# Design review: a minibinder for NudI

The target is nucleoside triphosphatase NudI from Salmonella typhimurium.

Target sequence: MRQRTIVCPLIQNDGCYLLCKMADNRGVFPGQWALSGGGVEPGERIEEALRREIREELGEQLILSDITPWTFRDDIRIKTYADGRQEEIYMIYLIFDCVSANRDICINDEFQDYAWVKPEELALYDLNVATRHTLALKGLL

Starting binder sequence: NRREEIEAEARAELQNLRQAFDEEGGDAELVLWAHRYDYEDIRDEYVETEEDLRVLDEAMAQMRAEFRAWAARRAQ

A model of the two together, with the target as the first chain:
Amino acid sequence: MRQRTIVCPLIQNDGCYLLCKMADNRGVFPGQWALSGGGVEPGERIEEALRREIREELGEQLILSDITPWTFRDDIRIKTYADGRQEEIYMIYLIFDCVSANRDICINDEFQDYAWVKPEELALYDLNVATRHTLALKGLL
Amino acid sequence: NRREEIEAEARAELQNLRQAFDEEGGDAELVLWAHRYDYEDIRDEYVETEEDLRVLDEAMAQMRAEFRAWAARRAQ
């Protein structure tokens, strides 16, 4: 069984939450709004991975003043390859409450836009399904 | 060749998504989300050049569009 661990920062500053708009020409959810995040690499510690993903996707100028583990989810699924081989994949999603000291964002090419969104306005965004579920679980939707 | 291997994995992924749609209650977007990292598996194994990446991105975008169209018809 292979394992894939995903770190996902829910970032807030001054009562607003960061959402990023997926690039139209990439990914599963083009043009939808999402949280940033990505996979932990072999040999990488979880907090190292979280900071690396934030740096890569949101730039080096965003200053995090607090990082707190919040919740996790896991799932096991089966993947079938072109040659008919099957593999079980254990998915682990680690979600962190993050507070930033500033709002300085430099998105990478995975995204086309970003916004700092008031809680009462989050529902107005076209959120991908995972982001919608995460925000609802947090009580923000 | 590498292009053919990438395209074959994208076709296998379409079958993975269709089966998951039937087994998991018919929510196309949830299925796409749950399987989204299969792209990285193909990229890590087969992509060595910018052309390989372009082939992968094109094949996966086409596969996802086909899955969504199929799912929409099946939900009727």
């Amino acid at each position: 069984m292979r394992q894939r661990t995903i770190v996902c920062p829910l970032i807030q500053n001054d009562g607003c939450y960061l959402l990023c708009k997926m690039a139209d020409n990439r990914g599963v959810f083009p043009g939808q709004w999402a949280l940033s995040g990505g996979g932990v690499e072999p040999g990488e510690r979880i907090e190292e991975a979280l900071r690396r993903e934030i740096r890569e996707e949101l730039g080096e100028q965003l200053i995090l003043s607090d990082i707190t583990p919040w919740t996790f989810r896991d799932d096991i699924r089966i993947k079938t390859y072109a040659d008919g081989r099957q593999e079980e994949i254990y998915m682990i999603y680690l979600i962190f409450d993050c507070v930033s000291a500033n709002r300085d964002i430099c998105i990478n090419d995975e995204f086309q836009d970003y916004a700092w969104v008031k809680p009462e306005e989050l529902a107005l965004y076209d959120l991908n399904v995972a982001t919608r579920h995460t925000l609802a679980l947090k009580g923000l939707l | 060749n590498r292009r053919e291997e990438i395209e074959a994995e994208a076709r296998a992924e379409l079958q993975n998504l269709r089966q998951a749609f039937d087994e998991e209650g018919g929510d196309a977007e949830l299925v796409l989300w749950a399987h989204r990292y299969d792209y990285e598996d193909i990229r890590d194994e087969y992509v060595e050049t910018e052309e390989d990446l372009r082939v992968l991105d094109e094949a996966m975008a086409q596969m996802r569009a086909e899955f969504r169209a199929w799912a929409a018809r099946r939900a009727q």

Every structure and every verdict on binding here comes from computational prediction, not measurement.

## 1. H35Y

Once H35Y is in the sequence, predicted affinity is slightly higher. On binder helix 2, tyrosine keeps histidine's packing against target R77 and adds a hydrogen bond to the target's I78 backbone, plausibly thanks to its longer reach. This variant becomes the parent sequence, the baseline for further replacements.

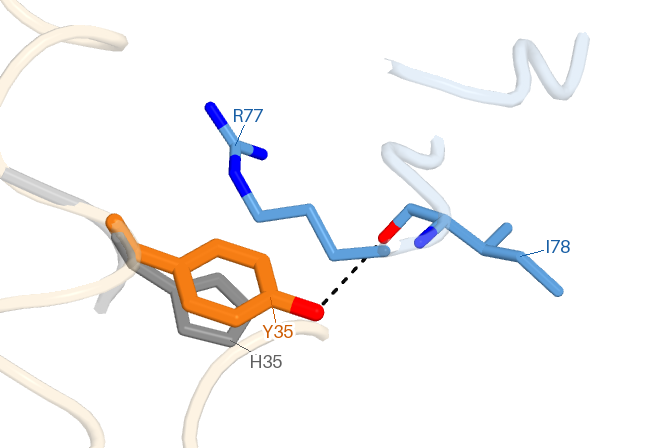
H35Y beside target R77 and I78, with the old side chain gray, the new one orange and target residues blue. Dashes in these pictures mark polar contacts in a single prediction; the text counts only contacts that most of the models share.

## 2. L32F

If you make L32F, modelled binding goes up. Leucine on helix 2 rests against target V28, whereas phenylalanine meets target M22 and G27. The broader ring may fit this surface better, although the binder also shifts and its E29 gains a salt bridge to target R73. L32F is carried forward.

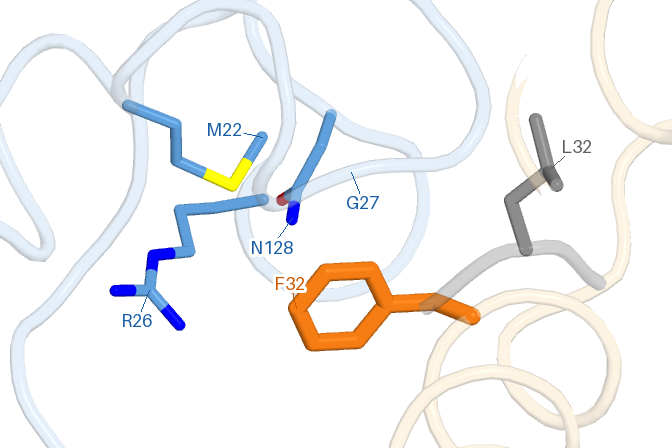
L32F near target M22, R26, G27 and N128, with the old binder overlaid on the new pose.

## 3. A12L

A12L renders the binder far less sticky toward the target in the prediction. Alanine on helix 1 sits against target A82, where leucine may be too bulky, but the variant has no reliable placement from which to judge. The parent sequence stays.

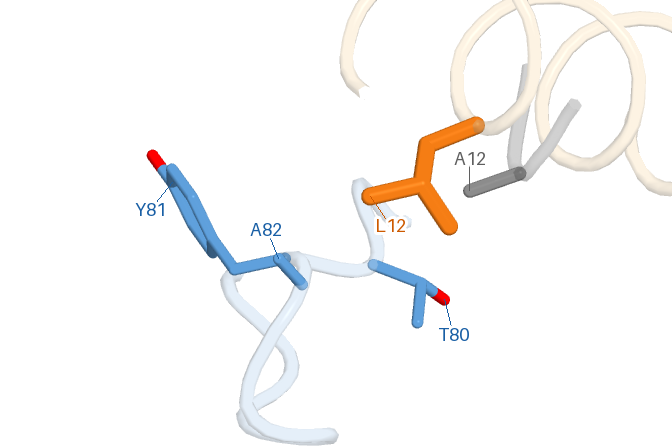
A12L with target T80, Y81 and A82.

## 4. A12Y

With A12Y in place, expected affinity is lower. Tyrosine touches target T80 as well as A82, while binder F32 and R68 lose contacts with target G27 and V28. Both replacements suggest that position 12 prefers a small residue, though size alone cannot explain why leucine fares worse than tyrosine. Alanine is kept.

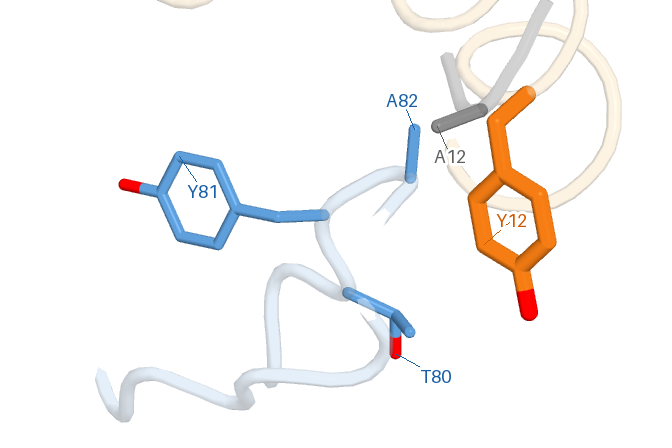
A12Y with target T80, Y81 and A82.

## 5. Q19W+E29W

If you make Q19W+E29W, computed binding stays about the same. On helix 1, binder Q19 only grazes target I78, while W19 lies against target R77 and I78. On helix 2, binder W29 trades the salt bridge to target R73 for broad packing that includes target C8, Y93 and I95.

Binder F32, F67 and R68 meanwhile lose contacts along the target's G27 to F29 loop, which may cancel the gains. Neither replacement is kept.

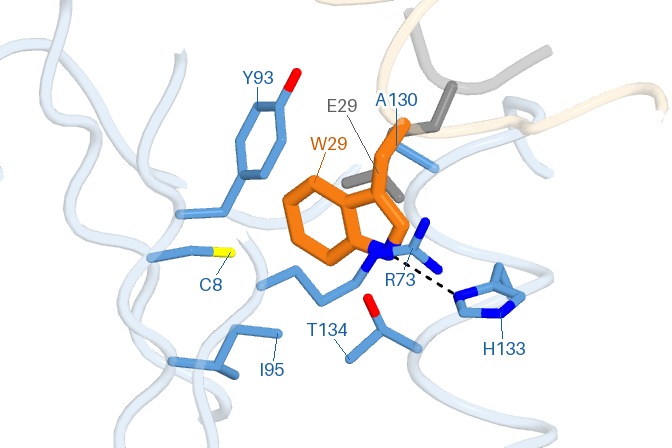
E29W among target C8, R73, Y93, I95, A130 and H133.

## 6. A28D+E29M

A28D+E29M makes the binder stickier toward the target in the model. On helix 2, binder A28 scarcely reaches target V129; aspartate packs against target F29, N128 and V129 and hydrogen-bonds to the backbone of target V129 and A130. At binder position 29, methionine gives up polar bonds to target R73 and H133, keeps target A130 and adds target Y93, surfaces that plausibly suit a flexible, nonpolar chain.

Binder D27 now pairs with target R73. This variant alone cannot divide the credit, and both replacements enter the parent sequence.

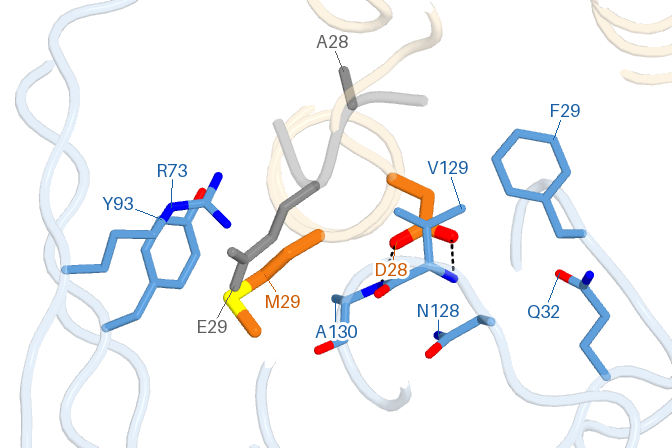
A28D+E29M near target F29, R73, Y93, N128, V129 and A130.

## 7. D27E+D38Q

Once D27E+D38Q is introduced, predicted affinity is far lower. Binder loop residue 27 leaves its salt bridge with target R73 and touches target V129 instead. On helix 2, binder D38 bridges target R77 and K79, whereas neutral glutamine only hydrogen-bonds to that lysine. Lost charge pairing is a likely cause, but neither replacement is tested alone. Both are dropped.

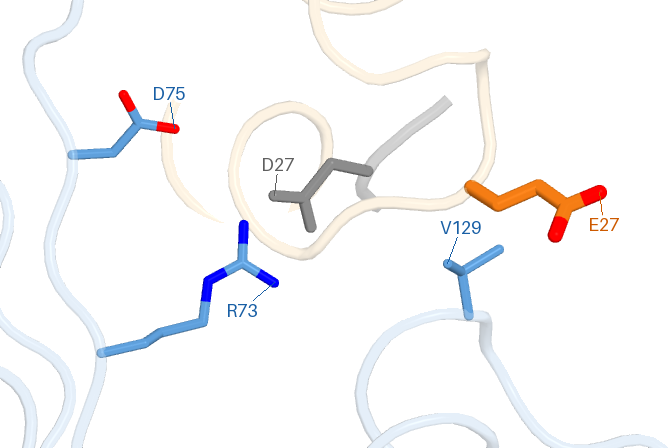
D27E with target R73, D75 and V129.

## 8. N16D

If you make N16D, modelled binding falls sharply. On helix 1, aspartate preserves asparagine's packing against target K79 and T80 and its bond to the T80 backbone, and even adds a salt bridge to target R77. These local contacts do not explain the fall, though binder V31 and R64 lose contacts with the target's G27 to F29 loop. The parent sequence keeps N16.

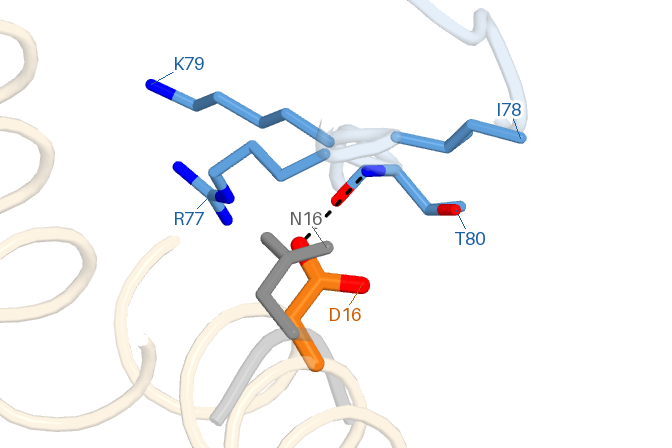
N16D beside target R77, I78, K79 and T80.

## 9. F32T+Y37D

F32T+Y37D is predicted to leave the binder less sticky. Binder residue 32 exchanges target M22 and G27 for target A130. Further along helix 2, binder Y37 lies against target R4, I6 and M91, while aspartate forms salt bridges with target R4 and R77. The new charge pairs apparently cannot make up for the lost rings, though the separate effects are unknown. Neither replacement is retained.

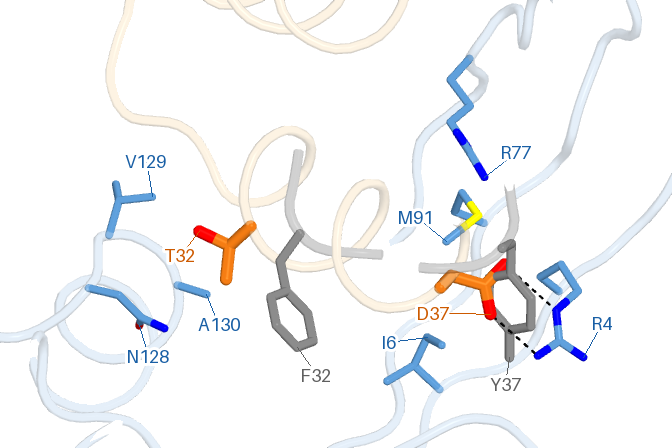
F32T+Y37D with target R4, I6, R77, M91 and A130.

## 10. F32L

With F32L in the sequence, computed affinity is lower. Leucine loses phenylalanine's hold on target M22 and G27 and finds no lasting partner, and binder D28 loses its backbone bonds to target V129 and A130. This reversal agrees with variant 2 and suggests that the ring helps seat helix 2. Binder F32 stays.

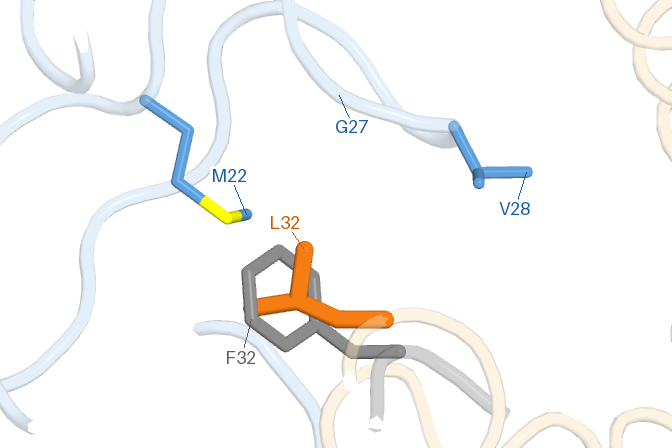
F32L near target M22, G27 and V28.

## 11. D28A+W33Y

If you make D28A+W33Y, expected binding goes down. Binder A28 keeps aspartate's packing but cannot form its hydrogen bonds to the target backbone. On helix 2, binder W33 spans target I6, G37, G38 and Y93, while the smaller tyrosine misses the glycines. Either loss could matter on this evidence, and the parent sequence is unchanged.

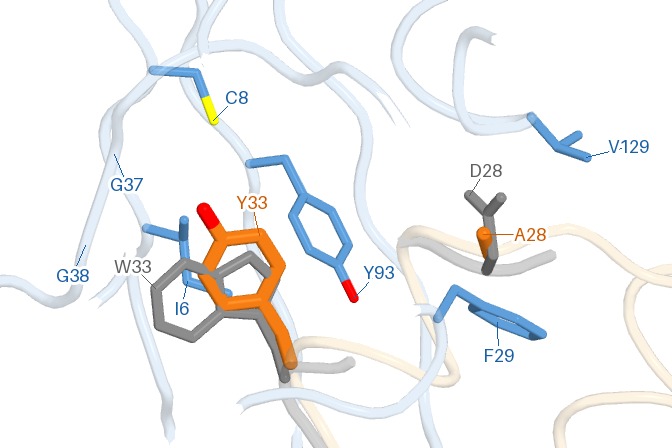
D28A+W33Y with target I6, F29, G37, G38, Y93 and V129.

## 12. D28A

D28A alone leaves the binder about as sticky as before in the prediction. Alanine still touches target F29, N128 and V129, so aspartate's bonds to the target's V129 and A130 backbone appear dispensable. This points to W33Y as the main cost in variant 11, and to E29M as the main benefit in variant 6. The parent sequence retains D28.

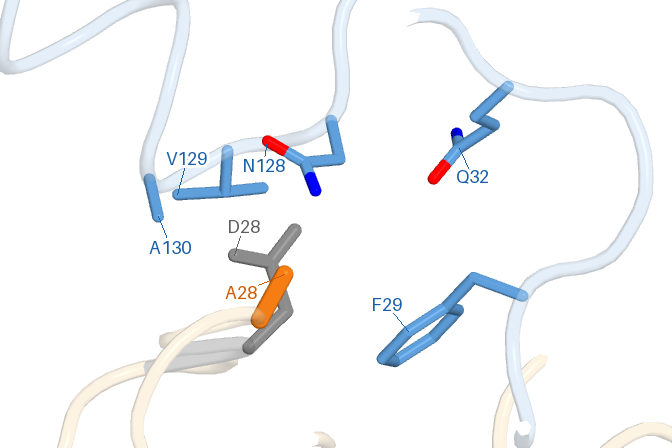
D28A beside target F29, Q32, N128, V129 and A130.

## 13. D41Q

Once D41Q is in the sequence, modelled affinity is much lower. Aspartate on helix 2 forms salt bridges with target R2, R4 and K79; glutamine offers only hydrogen bonds to target K79 and Y81. This positive cluster probably needs a negative partner, which an amide cannot supply. Binder D41 is kept.

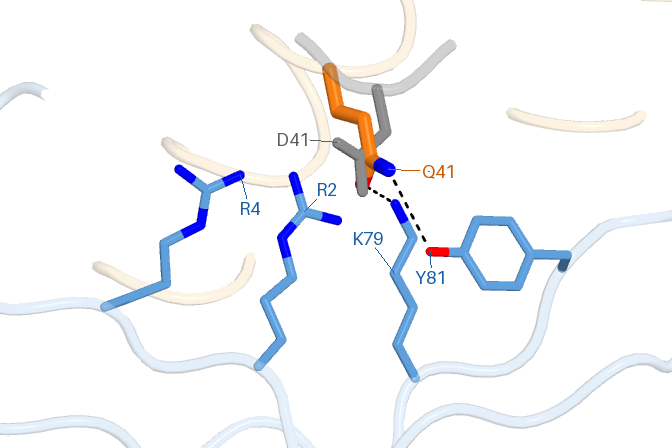
D41Q among target R2, R4, K79 and Y81.

## 14. W33I

If you make W33I, predicted binding drops steeply. Like tyrosine, isoleucine keeps target I6 and Y93 but loses target G37 and G38. Being hydrophobic seems insufficient here: tryptophan's wide, flat ring can also cover the backbone that glycines leave exposed. Binder W33 remains.

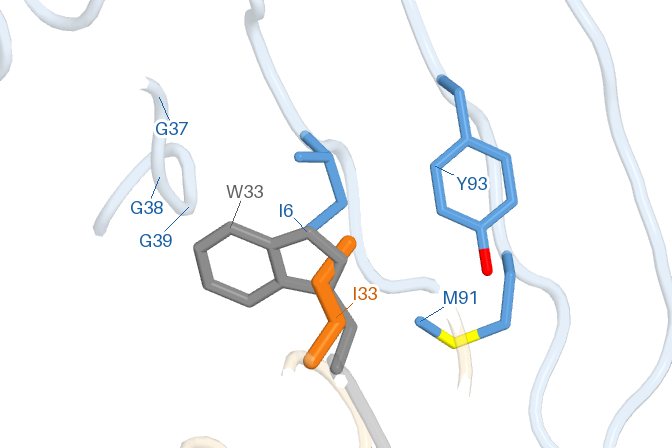
W33I with target I6, G37, G38, G39, M91 and Y93.

## 15. D27Y+R68I

D27Y+R68I renders the binder less sticky in the model. Binder residue 27 abandons its salt bridge with target R73 to lie against target V28, F29 and P30. On helix 3, binder R68 touches target V28 and P30 and bonds to the V28 backbone, whereas isoleucine makes no stable contact. Either lost polar interaction could be responsible, and neither replacement is adopted.

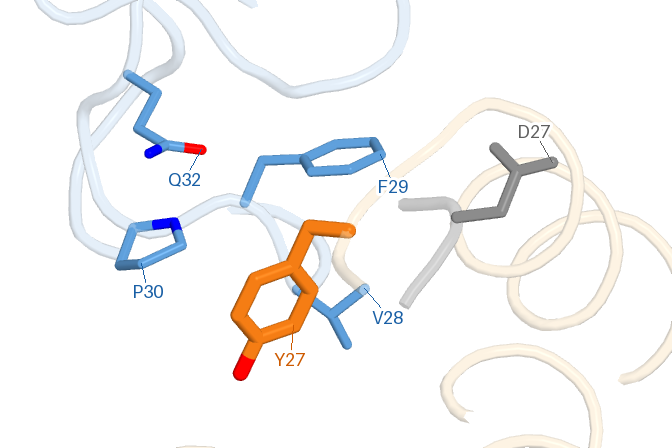
D27Y near target V28, F29, P30 and Q32, with the old binder overlaid on the new pose.

## 16. Q19V+R36K

With Q19V+R36K in place, expected affinity is essentially unchanged. Binder Q19 only brushes target I78, so little is lost when valine finds no partner. On helix 2, binder K36 preserves arginine's salt bridge with target E110, suggesting that either positive residue serves. The parent sequence stays.

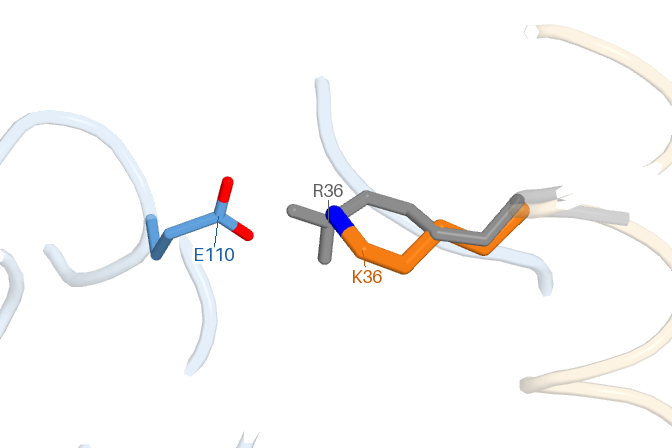
R36K beside target E110.

## What NudI wants from a binder

The best design is variant 6, which carries H35Y+L32F+A28D+E29M. It is predicted to bind far better than the starting binder, with a confidently modelled interface.

Final binder sequence: NRREEIEAEARAELQNLRQAFDEEGGDDMLVFWAYRYDYEDIRDEYVETEEDLRVLDEAMAQMRAEFRAWAARRAQ

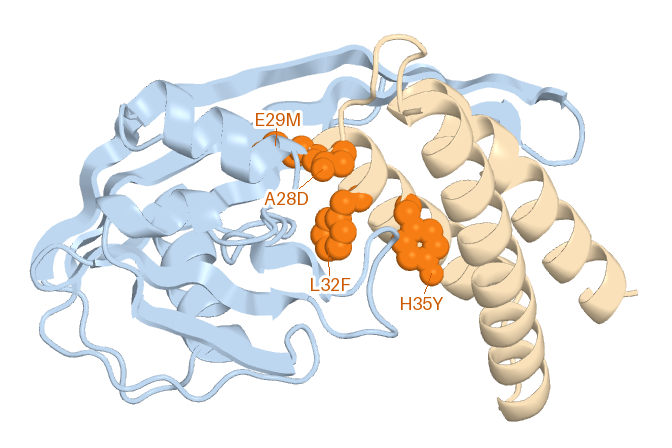
The final complex, with the target pale blue, the binder pale orange and side chains that differ from the start as orange spheres.

The predictions favor an interface built mainly on binder helix 2, combining aromatic packing with well-placed negative charge. They prefer binder W33 across target I6, G37, G38 and Y93, binder F32 against target M22 and G27, and probably binder M29 against target Y93 and A130. Binder Y35 gives a slight benefit, although it ends up on target G27 and V28, away from its initial partners. Binder D41 should stay acidic to face target R2, R4 and K79. Binder D27, Y37, D38 and R68 also look worth keeping, but that evidence comes only from paired replacements.

On helix 1, the predictions favor a small A12 and a neutral N16 beside the target's K79 to A82 stretch. Binder positions 19, 28 and 36 appear tolerant of the replacements tried. The modelled outcomes argue against shrinking the central aromatics, neutralizing binder D41, or counting on an extra salt bridge or more packing when contacts with the target's G27 to F29 loop are lost in exchange.